# Mutating a minibinder against a putative acyl carrier protein

The target, a putative acyl carrier protein from Actinomycetes: MSSFTLEDLRAIMRDSIGVDESVDLTGAQADTDFGTLGYDSLAVLELAGRIQRMHGIPLADDDLLTASTPREVVALVNRHTTEAGI

The starting binder, a 93-residue minibinder: SITIRDLQLEVLREQDEEVKELMKETKEEGDFDLEEVYETLREIKEKYIKKFYELAEENGFDESYEEEIEKKADLLILLFDQYANALVKKLLQ

Co-folded model of the target and the binder:
């Protein structure tokens, strides 16, 4: 069992260097693009890689990079793990 | 050994610093030309995509890696466009 949640994503993002501690993904933040939240291109690529390793997702980085917001990342991870788990 | 992903990370680190400096300087001017900002962003993007291909060649990624190199370059372009658009939005707020 392994539904991925915004809380799981927040924990991963919280461990990243350079992230404003006010980024807790509550309210509108989950629907705000990563750049506006303060994530540069390097941080987004590193975040995607970490998520893929933690959840055993195939190494198609471009799938996760099409998600612009935290909520889109969560939805994509859950869709991917549901398809792989079956 | 050096991977293509390692080369992407190196390029993004340098590129992101240059984009941040452009935005800082633009804010400090207070009276900026948006077309000039976009042109400079385009120049930065082109510079670092070229650097990515140069780094790949320097690190021994020959023609057998061409498809993977092009795919990774496309990801760099996607990441740049997403970040630059977000920063321009903030600049215009």
């Amino acid at each position: 069992m392994s539904s991925f949640t915004l809380e799981d994503l927040r924990a991963i993002m919280r461990d990243s260097i350079g992230v404003d501690e006010s980024v807790d993904l509550t309210g509108a933040q989950a629907d705000t693009d990563f750049g506006t939240l303060g994530y540069d291109s390097l941080a987004v690529l590193e975040l995607a890689g970490r998520i893929q390793r933690m959840h055993g997702i195939p190494l198609a980085d471009d799938d996760l990079l099409t998600a612009s917001t935290p909520r889109e990342v969560v939805a994509l991870v859950n869709r991917h793990t549901t398809e792989a788990g079956i | 050994s050096i991977t293509i992903r390692d080369l992407q990370l190196e390029v993004l680190r340098e590129q992101d610093e240059e984009v941040k400096e452009l935005m800082k300087e633009t804010k400090e001017e207070g009276d900026f030309d948006l077309e000039e900002v976009y042109e400079t962003l385009r120049e930065i993007k082109e510079k670092y995509i070229k650097k990515f291909y140069e780094l790949a060649e320097e690190n021994g990624f020959d023609e057998s890696y061409e498809e993977e190199i092009e795919k990774k370059a496309d990801l760099l372009i996607l990441l740049f466009d997403q970040y630059a658009n977000a920063l321009v939005k903030k600049l215009l707020q």

The target's site combines the hydrophobic Leu42, Val44, Leu45 and Leu65 with the polar Ser41 and acidic residues such as Asp40, Glu46 and Asp62. The binder meets it with helix 1, which covers the target's Asp40 to Leu45, and helix 3, which reaches from the target's Asp61 and Leu65 across to Gly35 and Thr36.

Every structure and binding outcome here comes from prediction, with nothing measured. Each candidate mutates the working design, the best binder so far, and is compared with it.

## Tyr83Phe

What does Tyr83Phe, on binder helix 3, do to predicted binding? It is computed to be strongly unfavorable. Tyrosine lies against the target's Tyr39 and Asp40, whereas phenylalanine keeps only Asp40, and the binder's Leu79 loses the target's Leu45. The hydroxyl may suit this polar loop, although it shows no hydrogen bond to the target.

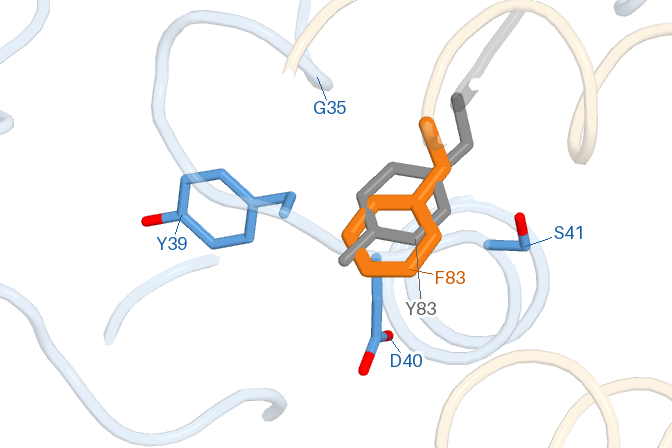
Tyr83Phe, with the old side chain gray, the new one orange, and the target's Gly35, Tyr39, Asp40 and Ser41 blue. Only one of the repeated predictions is pictured each time, with dashes for its possible hydrogen bonds; a bond that most other predictions lack is treated as absent in the text.

## Asp16Glu

How does Asp16Glu, on helix 1, fare? The mutation is computed to be highly unfavorable, and the binder cannot be placed reliably. Despite the like charge of the target's Asp40, the original aspartate hydrogen-bonds to the target's Ser41 and to the backbone of Ser41 and Leu42. Carboxylates are well suited to the exposed amides at the start of a helix, and an extra methylene probably makes that fit harder.

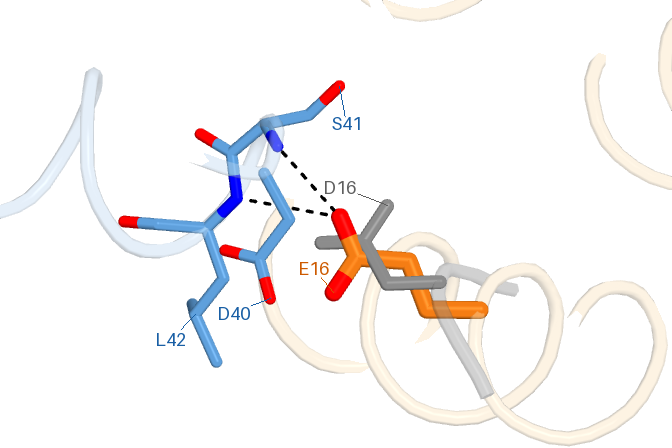
Asp16Glu beside the target's Asp40, Ser41 and Leu42.

## Gln8Val + Leu9Lys + Lys90Leu

What follows from Gln8Val + Leu9Lys + Lys90Leu? The combination is computed to be favorable and becomes the working design.

On helix 1, Val8 only grazes the target's Leu45, which glutamine lay against. Lys9 keeps leucine's contact with the target's Leu42 but gives up Leu45, a residue that the binder's Arg5 now leans on and its Leu79 leaves. On helix 3, Leu90 still touches the target's Thr36, without lysine's hydrogen bond to its backbone. A positive charge near the target's Glu46 may help, but no mutation can be credited separately.

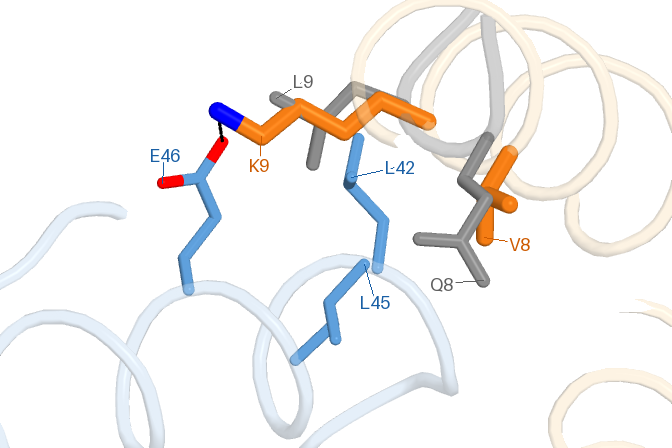
Leu9Lys and Gln8Val with the target's Leu42, Leu45 and Glu46.

## Lys9Asp + Leu78Phe + Gln82Asn

Where does Lys9Asp + Leu78Phe + Gln82Asn leave the design? This candidate is computed to be unfavorable. Position 9 trades the target's Leu42 for Leu45 and brings a negative charge close to Glu46. On helix 3, Phe78 touches the target's Thr66 instead of Leu65, while Asn82 hydrogen-bonds to Ser68 instead of the Leu65 backbone. Repulsion from Glu46 is a plausible cost, though the three effects are entangled.

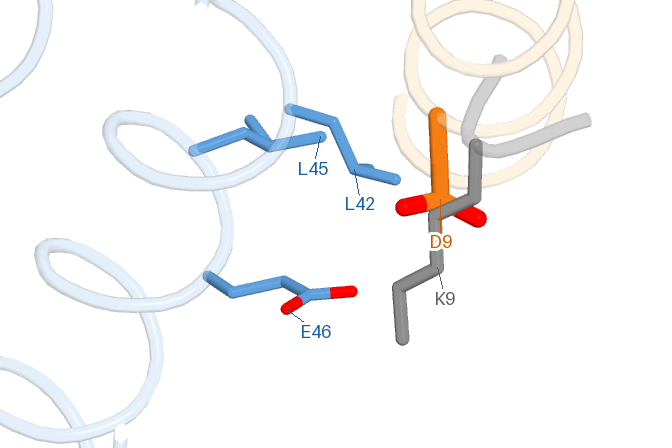
Lys9Asp with the target's Leu42, Leu45 and Glu46.

## Lys20Arg

What is the effect of Lys20Arg on helix 1? It is computed to be about neutral, so lysine stays. Both residues form a salt bridge with the target's Asp40, though arginine loses lysine's close packing there. Either positive side chain seems to serve.

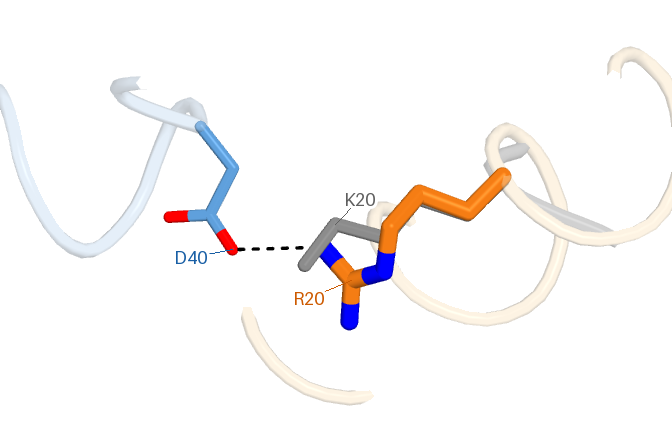
Lys20Arg next to the target's Asp40.

## Asp16Asn + Leu75Lys + Tyr83Asn

How does the binder respond to Asp16Asn + Leu75Lys + Tyr83Asn? Together they are computed to be very unfavorable, with no trustworthy bound structure. The candidate removes the charge facing the target's Ser41 and Leu42 backbone, makes the leucine against Asp61 and Leu65 a cation, and strips the ring from beside Asp40. Any of these could be responsible.

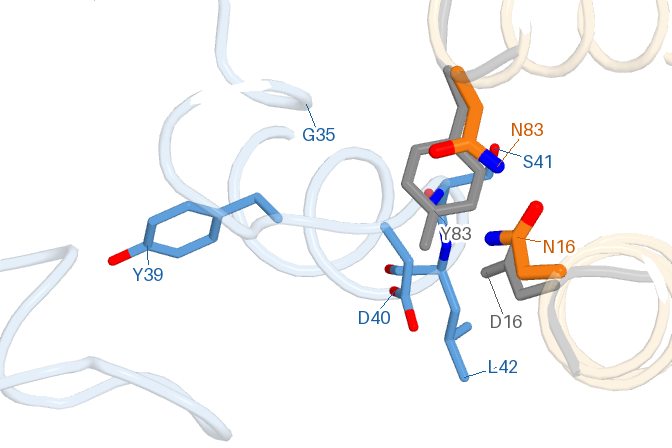
Asp16Asn and Tyr83Asn, laid onto the earlier design's pose, with the target's Gly35, Tyr39, Asp40, Ser41 and Leu42.

## Arg13Leu + Asp16Glu + Leu75Ala

What comes of Arg13Leu + Asp16Glu + Leu75Ala? The set is computed to be unfavorable. Here Glu16 reproduces aspartate's hydrogen bonds, so glutamate can fit in some settings. However, the binder's positions 12 and 13 both lose the target's Leu42, and Ala75 barely reaches the target's Asp62 and Leu65. Thinner cover over those two leucines may contribute to the decline.

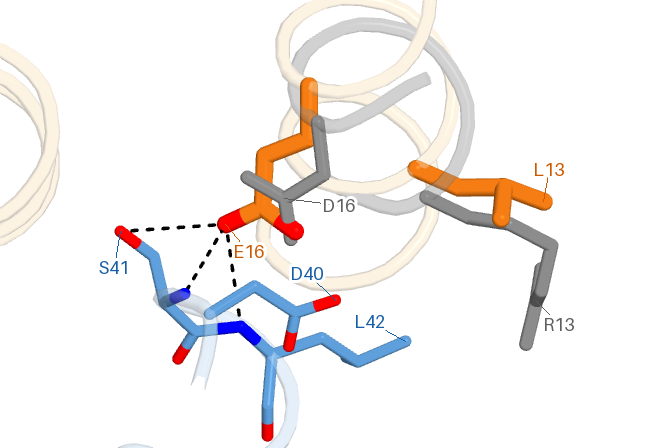
Asp16Glu and Arg13Leu beside the target's Asp40, Ser41 and Leu42.

## Arg13Phe + Leu75Trp + Leu79Val

What happens with Arg13Phe + Leu75Trp + Leu79Val? The outcome is computed to be unfavorable. Phe13 still meets the target's Leu42, and Trp75 spans Leu45 and Leu65. The shorter Val79 touches the target's Ser41 but loses the backbone hydrogen bond to it, along with Val44 and Leu65. The binder's Leu78 and Gln82 also let go of Leu65, suggesting that the new shapes seat helix 3 less well.

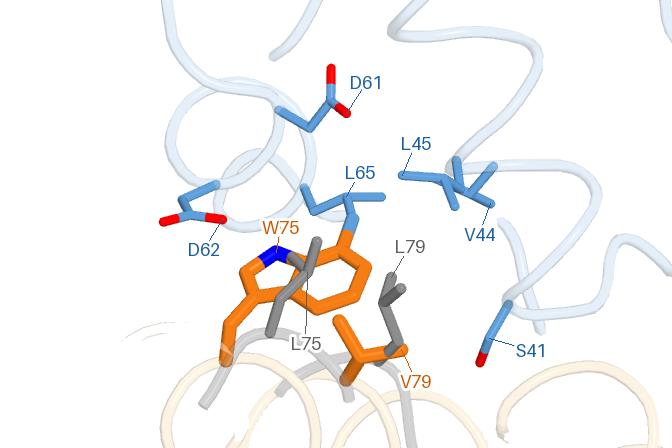
Leu75Trp and Leu79Val with the target's Ser41, Val44, Leu45, Asp61, Asp62 and Leu65.

## Leu12Tyr + Gln82Glu + Ala86Pro

How does Leu12Tyr + Gln82Glu + Ala86Pro compare? It is computed to be sharply unfavorable, leaving the binding mode uncertain. Tyrosine may be a poor fit where Leu12 nestles among the target's Ser41, Leu42 and Leu45. Proline could distort helix 3 where Ala86 meets the target's Gly35. Gln82Glu alters a hydrogen-bond partner of the target's Leu65 backbone, but its own effect cannot be read here.

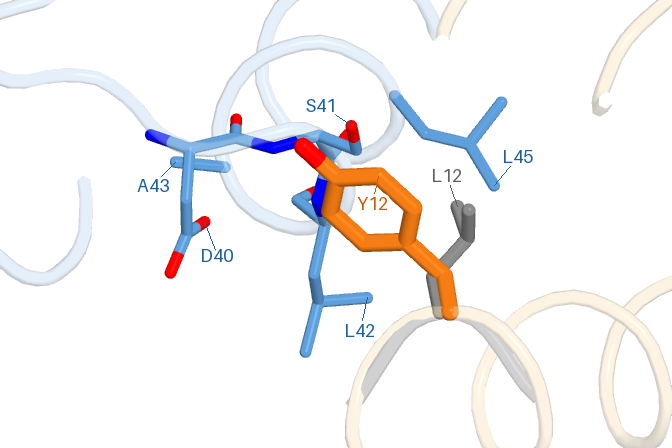
Leu12Tyr, laid onto the earlier design's pose, with the target's Asp40, Ser41, Leu42, Ala43 and Leu45.

## Arg13Met + Leu75Met + Leu79Phe

What does Arg13Met + Leu75Met + Leu79Phe change? Computed binding is about the same, and the candidate is not kept. Met13 only brushes the target's Leu42, while Met75 trades Asp61 for Leu45 and retains Leu65. Phe79 preserves the backbone hydrogen bond to the target's Ser41 and rests on Ser41, Leu45 and Leu65. This patch apparently accepts more than one hydrophobic arrangement.

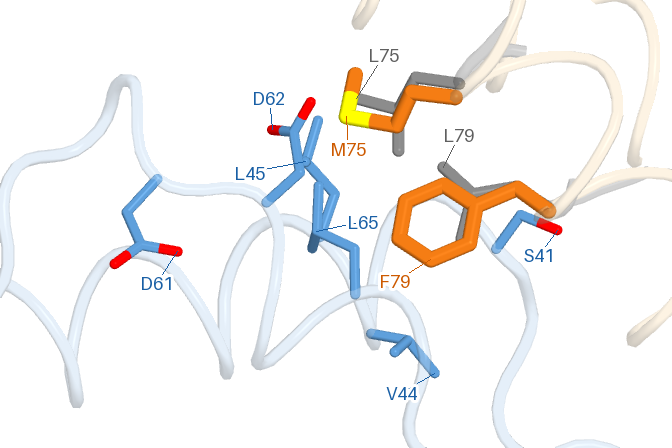
Leu79Phe and Leu75Met with the target's Ser41, Val44, Leu45, Asp61, Asp62 and Leu65.

## Lys24Arg

What about Lys24Arg on helix 1? The swap is computed to be essentially neutral and is set aside. Neither side chain has a lasting contact with the target, and the charge is unchanged.

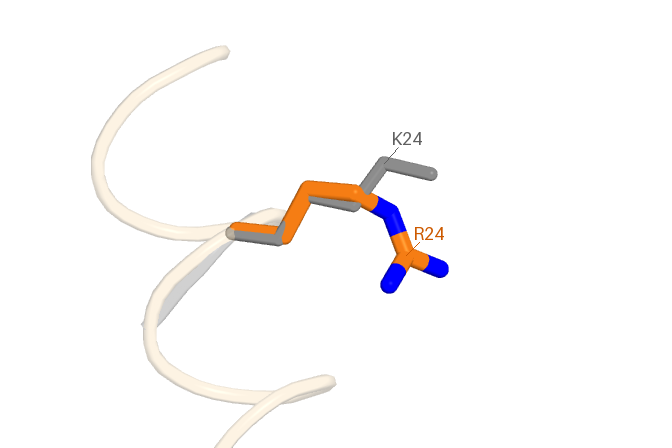
Lys24Arg, with no target residue close enough to be drawn.

## Arg13Glu

How does the charge reversal Arg13Glu fare? It is computed to make little difference, so arginine remains. Glutamate lies against the target's Leu42 just as arginine does. That contact presumably uses the side chain's hydrocarbon stem, whichever charge sits at the tip.

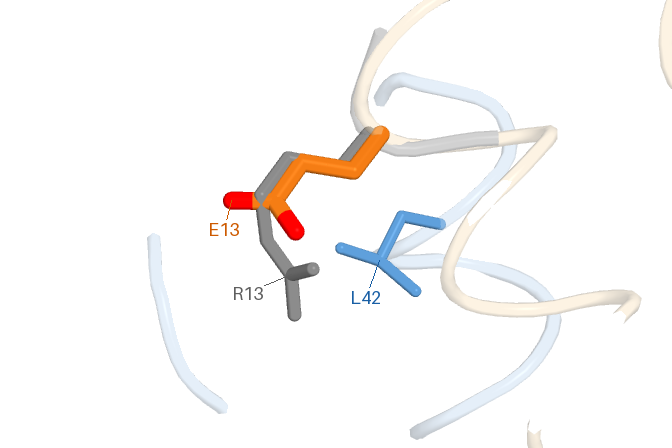
Arg13Glu against the target's Leu42.

## Arg13Met + Tyr83Glu + Lys89Asp

What results from Arg13Met + Tyr83Glu + Lys89Asp? The trio is computed to be strongly unfavorable, and no dependable complex emerges. Position 83 swaps a ring for an acid beside the target's Asp40. Position 89, on helix 3, turns the salt-bridge partner of the target's Asp33 into a like charge. These seem likelier causes than Met13, by the target's Leu42, which has already appeared in a neutral candidate.

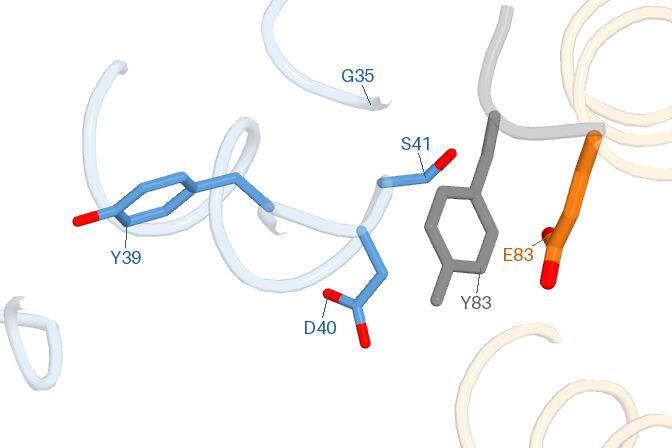
Tyr83Glu with the target's Gly35, Tyr39, Asp40 and Ser41.

## Gln82Glu

What does Gln82Glu do by itself? Alone, it is computed to be favorable, and it joins the working design. Glutamine hydrogen-bonds to the target's Leu65 backbone, whereas glutamate bonds to Ser68, whose hydroxyl is a natural donor to a carboxylate. The binder's Leu78 shifts from the target's Leu65 to Thr66, and its Lys72 pairs with the target's Asp62.

Those shifts, and a Ser68 bond, also occur in the unfavorable candidate containing Asn82, so they do not guarantee a gain. Glutamate's reach or charge may matter. The result also suggests that the trouble in Leu12Tyr + Gln82Glu + Ala86Pro lies with the tyrosine, the proline or both.

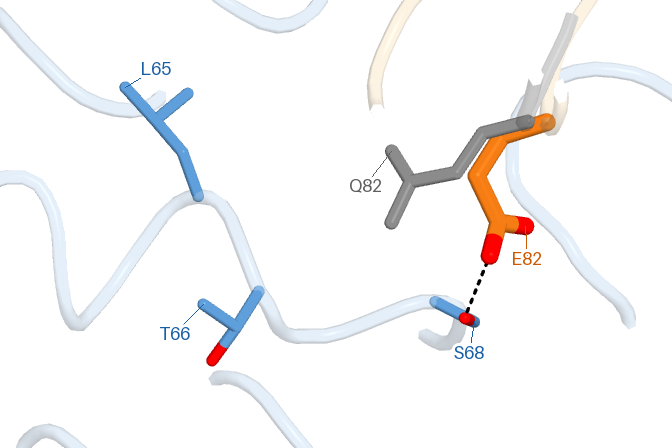
Gln82Glu with the target's Leu65, Thr66 and Ser68.

## Leu79Tyr

What is the consequence of Leu79Tyr on helix 3? The substitution is computed to be highly unfavorable, with the binder's placement in doubt. Leu79 hydrogen-bonds through its backbone to the target's Ser41, near the hydrophobic patch. Since phenylalanine is tolerated here alongside other mutations, ring size alone seems an incomplete explanation, and burying the hydroxyl may be the problem.

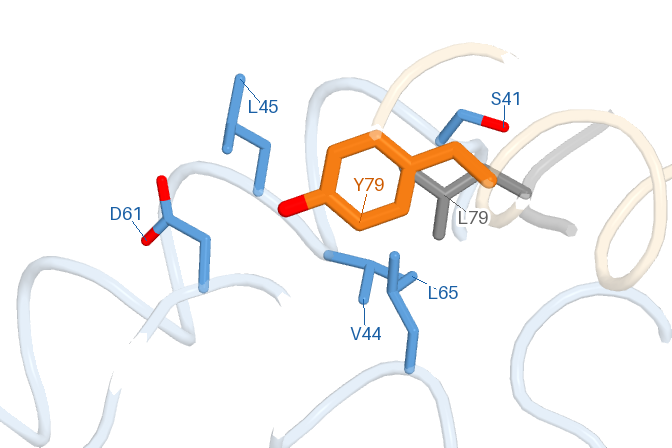
Leu79Tyr with the target's Ser41, Val44, Leu45, Asp61 and Leu65.

## Leu12Gln

How does Leu12Gln, on helix 1, affect the prediction? It is computed to be very unfavorable and yields no convincing bound arrangement. Leucine fits against the target's Ser41, Leu42 and Leu45, where a polar amide would probably shed water without finding enough partners. With the Tyr12 candidate, this points to a need for a nonpolar side chain of moderate size.

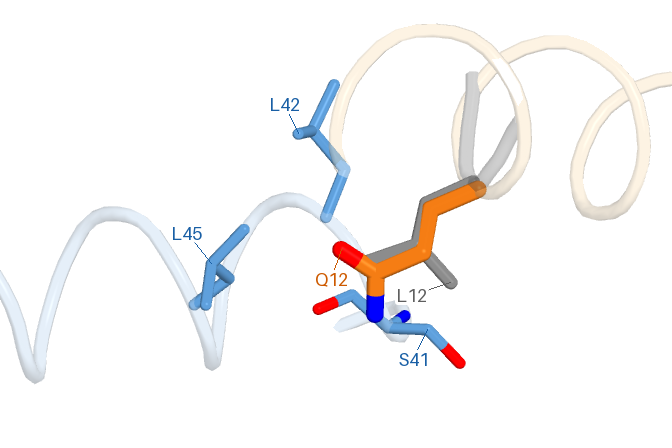
Leu12Gln, laid onto the earlier design's pose, with the target's Ser41, Leu42 and Leu45.

## Lys71Arg

Where does Lys71Arg, on helix 3, lead? The change is computed to be roughly neutral and is not adopted. Both side chains merely skim the target's Ala60 and Asp62, presumably too lightly for their shapes to matter.

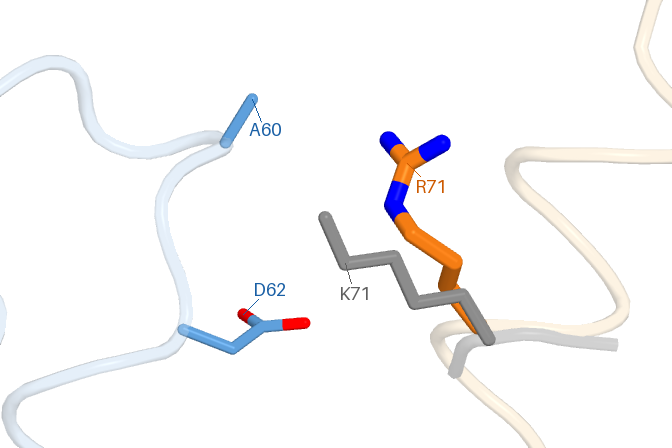
Lys71Arg near the target's Ala60 and Asp62.

## Asp16Glu

How does Asp16Glu fare in the present working design? Again it is computed to be strongly unfavorable, without a reliable bound structure. Aspartate's hydrogen bonds to the target's Ser41 and Leu42 are still present before the mutation, and the changes accumulated elsewhere do not appear to make the longer acid acceptable.

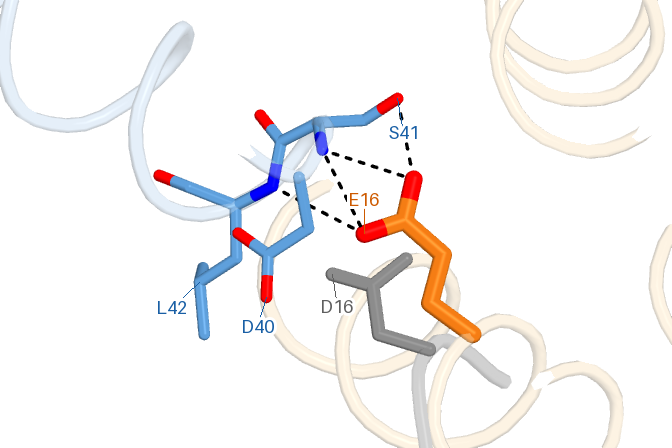
Asp16Glu in this working design, beside the target's Asp40, Ser41 and Leu42.

## The resulting design

The best design carries Gln8Val + Leu9Lys + Gln82Glu + Lys90Leu. Its predicted binding is far better than that of the start, and its interface is modelled with confidence.

Its sequence: SITIRDLVKEVLREQDEEVKELMKETKEEGDFDLEEVYETLREIKEKYIKKFYELAEENGFDESYEEEIEKKADLLILLFDEYANALVKLLLQ

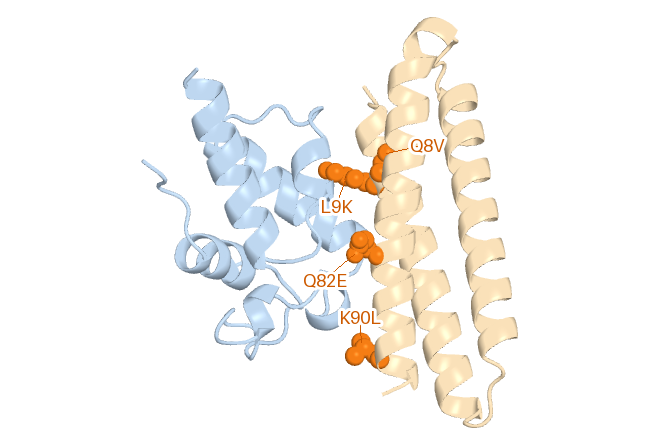
The whole final complex, with the target pale blue, the binder pale orange, and the side chains that differ from the start as orange spheres.

## What the target wants from a binder

The predictions favor a core of four binder residues, each with a single mutation that is strongly unfavorable. Asp16 supplies a short carboxylate to the target's Ser41 and Leu42 backbone, and Leu12 a nonpolar plug among Ser41, Leu42 and Leu45. Tyr83 sets a hydroxyl-bearing ring by the target's Asp40. Position 79, near the target's Ser41, is best left hydrophobic, as leucine or perhaps phenylalanine.

Around that core, they favor Glu82 for the target's Ser68 and a leucine or methionine at position 75 for Leu65. The final model also pairs the binder's Lys9, Lys20, Lys72 and Lys89 with the target's Glu46, Asp40, Asp62 and Asp33, respectively, though no bridge is isolated as essential. Position 13 tolerates either charge, and positions 20, 24 and 71 accept lysine or arginine.

The predictions argue against lengthening Asp16, putting polar groups at positions 12 or 79, and replacing Tyr83. On the weaker evidence of combined mutations, they also discourage proline at position 86 and acids at positions 9 and 89, which face acids on the target.